Biochemist: This site mixes exposed lysines and arginines with hydrophobic side chains, so a binder has to cope with both charge and grease. It belongs to an aminoacyl-tRNA synthetase class I anticodon-binding domain-containing protein, and our binder is a nanobody, numbered sequentially along its chain.

Target: MVPLVQERIKTLADVIALVDFFFQEDISYEPEMLIGKKMTAAESLEALRRAYETVAELPSFDEGTLETALRNLAEELGLKAGQLFGIIRVAITGKKVAPPLFGTMANLGRERTLARMEKALKLLEQLAK

Starting nanobody: QVQLVESGGGLVQAGGSLRLSCAASGRTSDIYATGWFRQAPGKEREFVAAIFAFGDRTYYADSVKGRFTISRDNAKNTVYLQMNSLKPEDTAVYYCAADENGENPEDLEENADYWGQGTQVTVSS

Structural biologist: All the structures and binding effects here are computed, and would need confirming by experiment.

Biochemist: Would D107G, in the nanobody's CDR3, be a step backward?

Structural biologist: Yes, predicted binding worsens greatly. D107 forms a salt bridge with the target's R71, and the mutant has no reliable pose. Glycine removes the charge and may also loosen the loop.

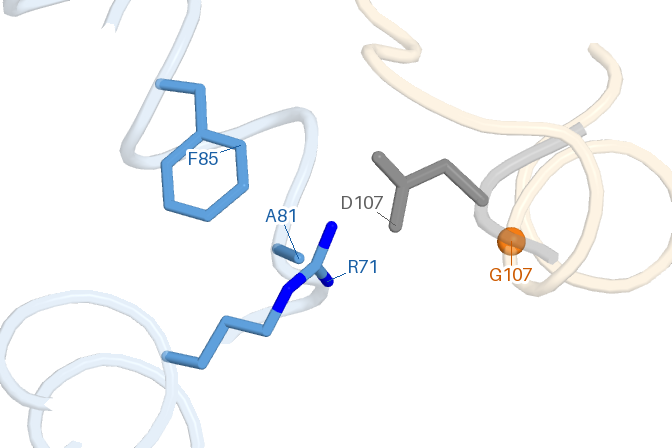
D107G near the target's R71, A81 and F85, with the old side chain gray, the new one orange and target residues blue. These views use one predicted model apiece and draw its polar contacts as dashes; the text counts only contacts that most of the models share.

Biochemist: Do N101Y, D107Q and N111A together improve binding?

Structural biologist: No, they are predicted to make it much worse. In the parent sequence, N101 lies against the target's G82 and G86, D107 pairs with R71, and N111 rests on K80. The mutant cannot be placed with confidence. Losing the salt bridge is a suspect, but the three replacements can't be separated.

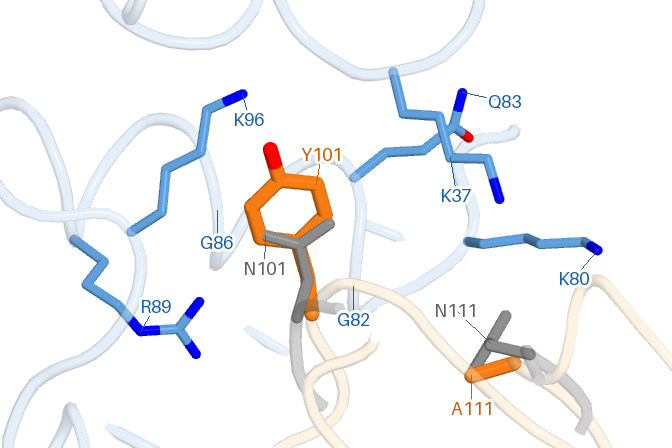
N101Y and N111A with the target's K80, G82, G86 and R89.

Biochemist: Would Y32Q, in CDR1, hurt how the nanobody sticks?

Structural biologist: No, it's predicted to help, and we carry it forward. Tyrosine packs against the target's R89 and V97 and hydrogen-bonds to the A98 backbone, whereas glutamine only grazes that area. Those contacts don't explain the gain.

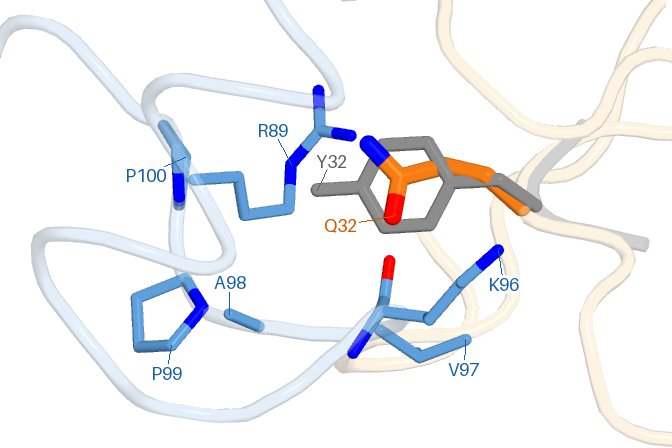
Y32Q beside the target's R89, K96, V97 and A98.

Biochemist: Is it true that D113M would leave binding unaffected?

Structural biologist: No, modelled binding drops. Both side chains lie against the target's K37, but only aspartate complements its positive charge, which probably makes the difference.

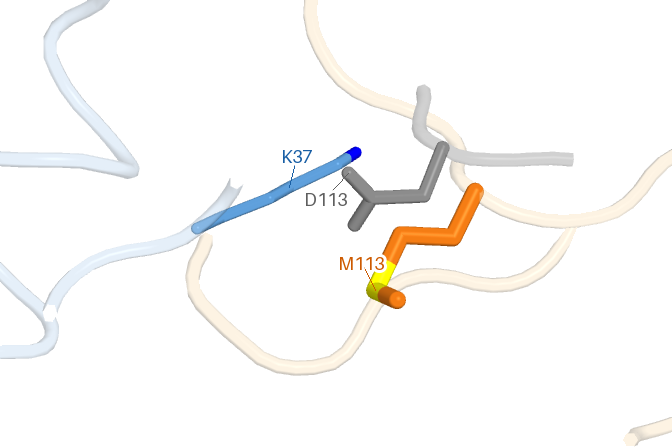
D113M next to the target's K37.

Biochemist: Would N111D set the binder back?

Structural biologist: No, it's a predicted step forward and joins the parent sequence. Asparagine already rests on the target's K80. Aspartate, nearly the same shape, keeps that contact and adds a salt bridge, the likely source of the gain.

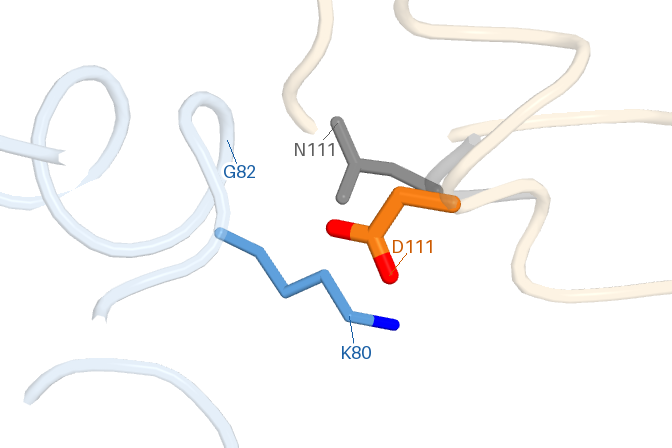
N111D by the target's K80 and G82, with the old binder laid onto the new pose.

Biochemist: Does G102A improve binding?

Structural biologist: No, it's predicted to be roughly neutral, so glycine stays. Glycine brushes the target's R89, while alanine makes no lasting contact. The nanobody's N101 gains a hydrogen bond to R89 and its E103 loses contact with the target's P100, changes that may cancel.

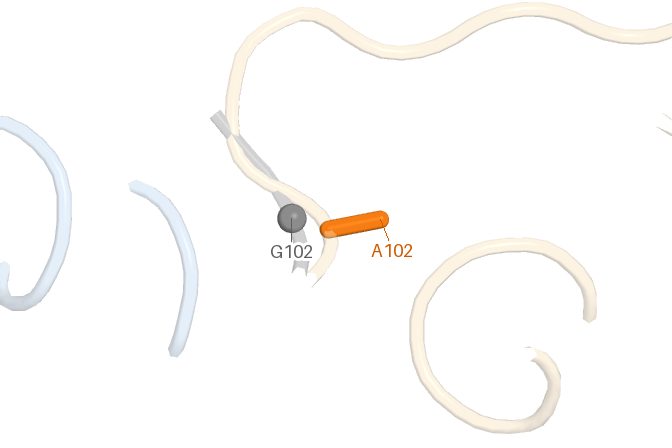
G102A, with no target residue close enough to be drawn.

Biochemist: Would going back with Q32Y hurt?

Structural biologist: Yes, it's predicted to hurt. Glutamine in the parent sequence now touches the target's V97. Tyrosine does too, and regains the R89 contact and the A98 hydrogen bond. The nanobody's N101 picks up the target's G86, but its D30 stops packing against K96. The ring may disturb its neighbors, though that is only an inference.

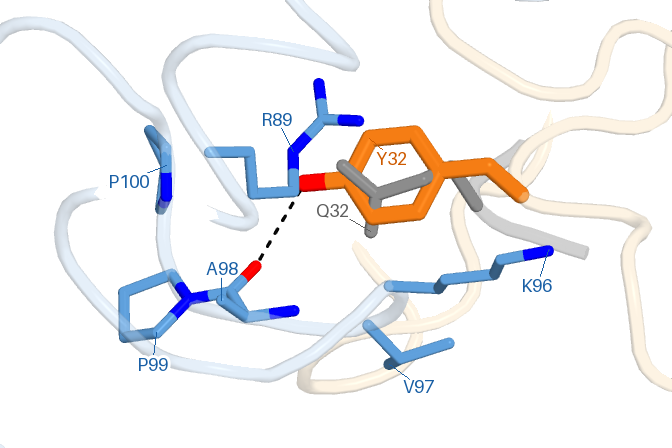
Q32Y among the target's R89, K96, V97 and A98.

Biochemist: Would G102L leave binding unchanged?

Structural biologist: No, computed binding falls sharply. Leucine only skims the target's R89, as glycine does. The nanobody's E103 loses the target's P100, and its N104 gains a hydrogen bond to E67. Alanine costs that same P100 contact harmlessly, so I suspect the loop itself accommodates a bulky side chain poorly.

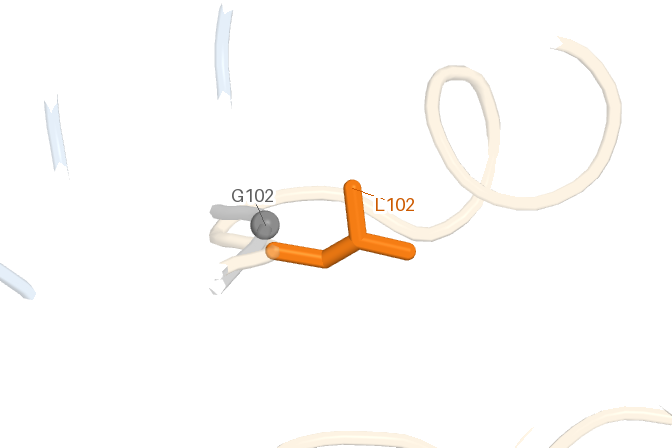
G102L, where no target residue is near enough to show.

Biochemist: Would F54L and D56Y in CDR2, with N104F in CDR3, be a step backward?

Structural biologist: Yes, a large one in the prediction. F54 covers a hydrophobic patch formed by the target's L18, V19, A98 and P99. D56 has no steady contact, and N104 just reaches E67 and R71. The mutant has no trustworthy pose, so I can't apportion the damage.

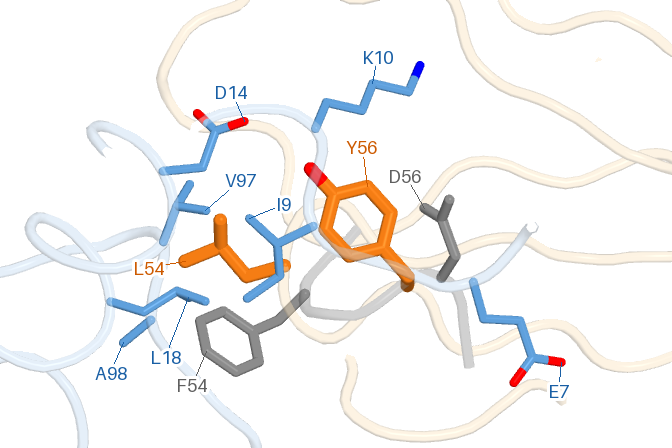
F54L and D56Y near the target's D14, L18, V97 and A98.

Biochemist: Do D56R, N101D and D107Y improve binding?

Structural biologist: No, predicted binding is far worse, again without a dependable pose. D56 has no steady contact to lose, but N101 sits against the target's G82 and D107 pairs with R71. Every mutant so far that replaces D107 fares badly, although only the glycine tests that position alone.

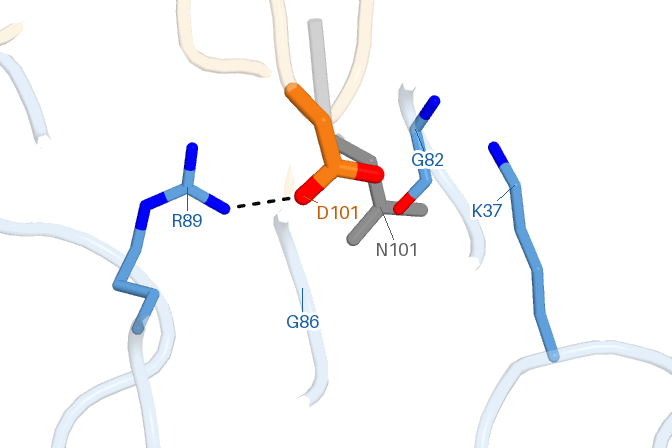
N101D with the target's K37, G82, G86 and R89.

Biochemist: Would Y114D hurt?

Structural biologist: No, the prediction shows no real effect, and tyrosine stays. Neither residue keeps in contact with the target, so the added charge has no direct partner. Elsewhere, the nanobody's D111 gains a hydrogen bond to the target's G82 backbone, while its D30 loses packing against K96.

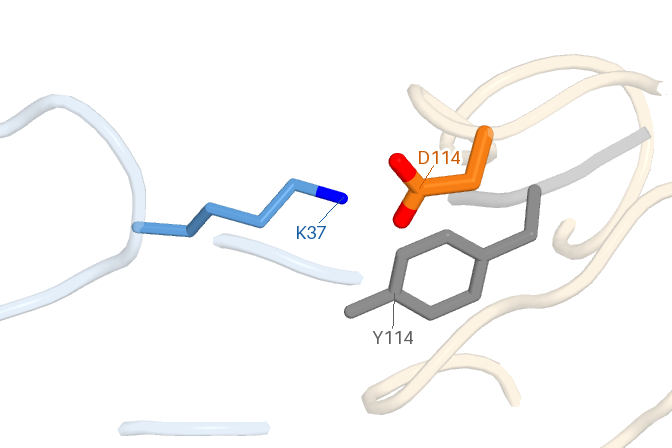
Y114D and the target's K37.

Biochemist: Is it true that F54L, N101Y and Y114V together would leave binding unaffected?

Structural biologist: No, it's expected to drop. Leucine stays on the hydrophobic patch but trades the target's V19 for V97. Tyrosine at 101 keeps the G82 contact and the backbone hydrogen bond to R89, and adds K37 and G86. Position 114 still has no steady contact. Touching more residues doesn't guarantee a better fit, though no single replacement can be blamed.

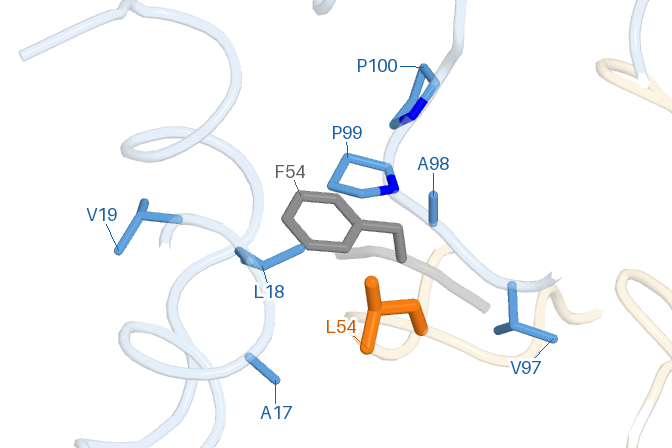
F54L against the target's L18, V19, V97, A98 and P99.

Biochemist: Would D111T be a step backward?

Structural biologist: Yes, modelled binding worsens a great deal. Threonine still lies on the target's K80 and also touches G82, but the salt bridge is gone. Aspartate outperforms both neutral alternatives tested singly, which points to its charge.

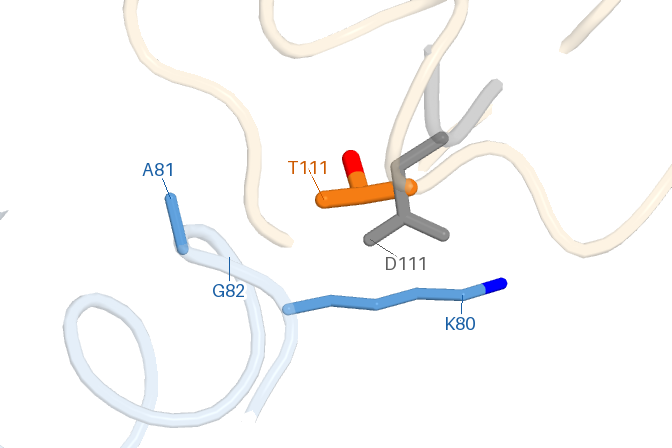
D111T beside the target's K80, A81 and G82.

Biochemist: Do F52W, G102A and N104T improve binding?

Structural biologist: Yes, in the prediction, and all three enter the parent sequence. Position 52 has no steady target contact before or after, and threonine at 104 grazes the target's E67 and R71 as asparagine does. The nanobody's N101 gains its hydrogen bond to R89 and its E103 loses P100, just as with G102A alone. Since that mutant is neutral, the gain presumably needs one or both of the other replacements, but the contacts don't reveal how.

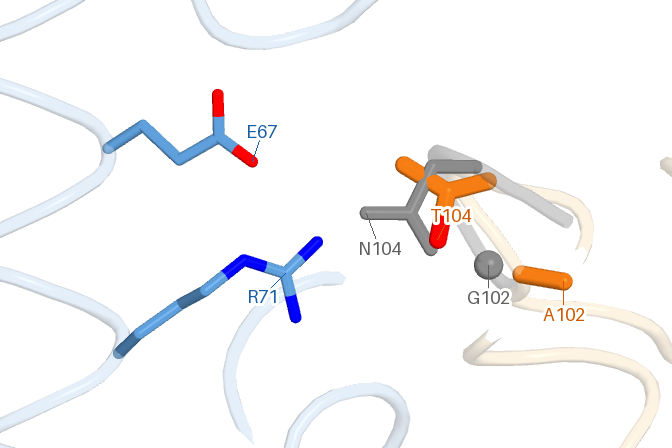
N104T and G102A, with the target's E67 and R71.

Biochemist: Would E110R hurt how it sticks?

Structural biologist: No, it should help according to the model, so we keep it. Glutamate has no steady target contact, and arginine puts a positive charge near the target's R71, which would ordinarily be repulsive. The contacts leave this gain unexplained.

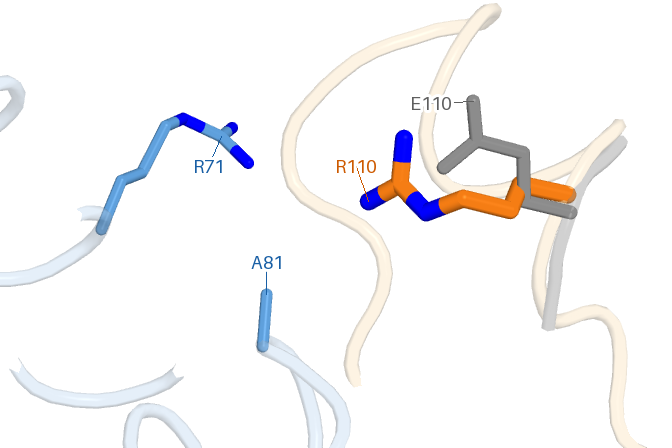
E110R near the target's R71 and A81.

Biochemist: Would A53V, in CDR2, leave binding as it is?

Structural biologist: Yes, predicted binding is essentially unaffected, and alanine stays. Valine turns a glancing touch on the target's V97 into real packing, and the nanobody's Q32 settles against V97 too. That extra contact apparently earns little.

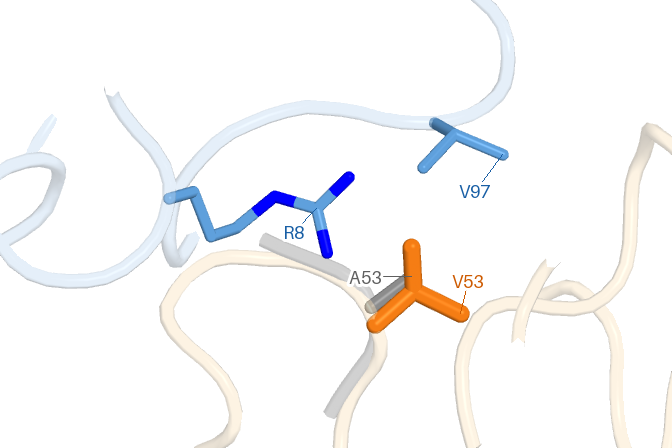
A53V with the target's R8 and V97.

Biochemist: Would I31F, Q32I and F54I be a step backward?

Structural biologist: Yes, computed binding worsens. Position 31 only brushes the target's V97 either way. Glutamine at 32, which in this parent sequence hydrogen-bonds to the A98 backbone, gives way to an isoleucine lying against R89. Isoleucine at 54 exchanges V19 for V97, as leucine does, and the nanobody's D30 loses its packing on K96. Any of these could contribute.

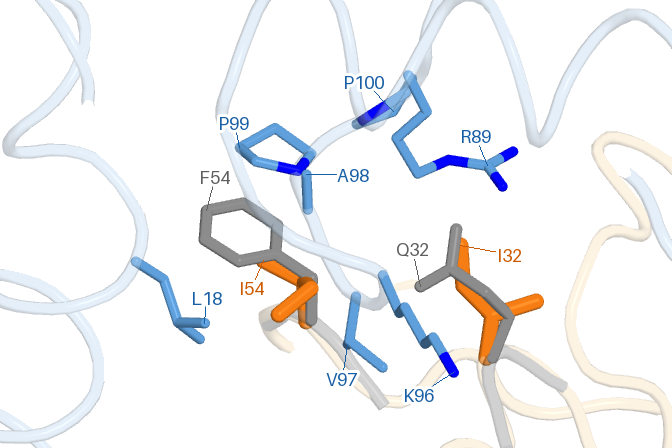
F54I and Q32I with the target's L18, R89, V97, A98 and P99.

Biochemist: Which design comes out best overall?

Structural biologist: The one carrying Y32Q, F52W, G102A, N104T, E110R and N111D. It is predicted to bind far better than the starting nanobody, with a confidently modelled interface.

Final nanobody: QVQLVESGGGLVQAGGSLRLSCAASGRTSDIQATGWFRQAPGKEREFVAAIWAFGDRTYYADSVKGRFTISRDNAKNTVYLQMNSLKPEDTAVYYCAADENAETPEDLERDADYWGQGTQVTVSS

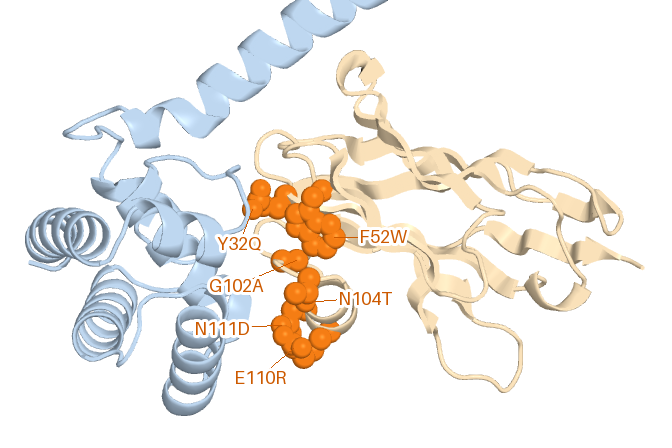
The final complex, with the target pale blue, the binder pale orange and side chains that differ from the start as orange spheres.

Biochemist: So what does this target want from a binder?

Structural biologist: The predictions favor acidic CDR3 side chains facing its basic residues: D107 at the target's R71, D111 at K80 and D113 at K37. Each fares worse when replaced singly with an uncharged residue, although the final model shows D111 packing on K80 without the salt bridge. The nanobody's E100 and E103 also form salt bridges, with K37 and R89, and its N101 hydrogen-bonds to G82 and R89. E100 and E103 are never varied, and N101 changes only alongside other positions.

Outside CDR3, the predictions favor glutamine over tyrosine at 32, beside the target's A98. They also support keeping the aromatic F54 on the target's L18, V19, A98 and P99, though that evidence comes only from combined replacements. They argue against removing the paired aspartates, putting a bulky residue like leucine at 102, or adding hydrophobic contact for its own sake. Acidity is not favored everywhere: it brings nothing at 114, and arginine is preferred to glutamate at 110.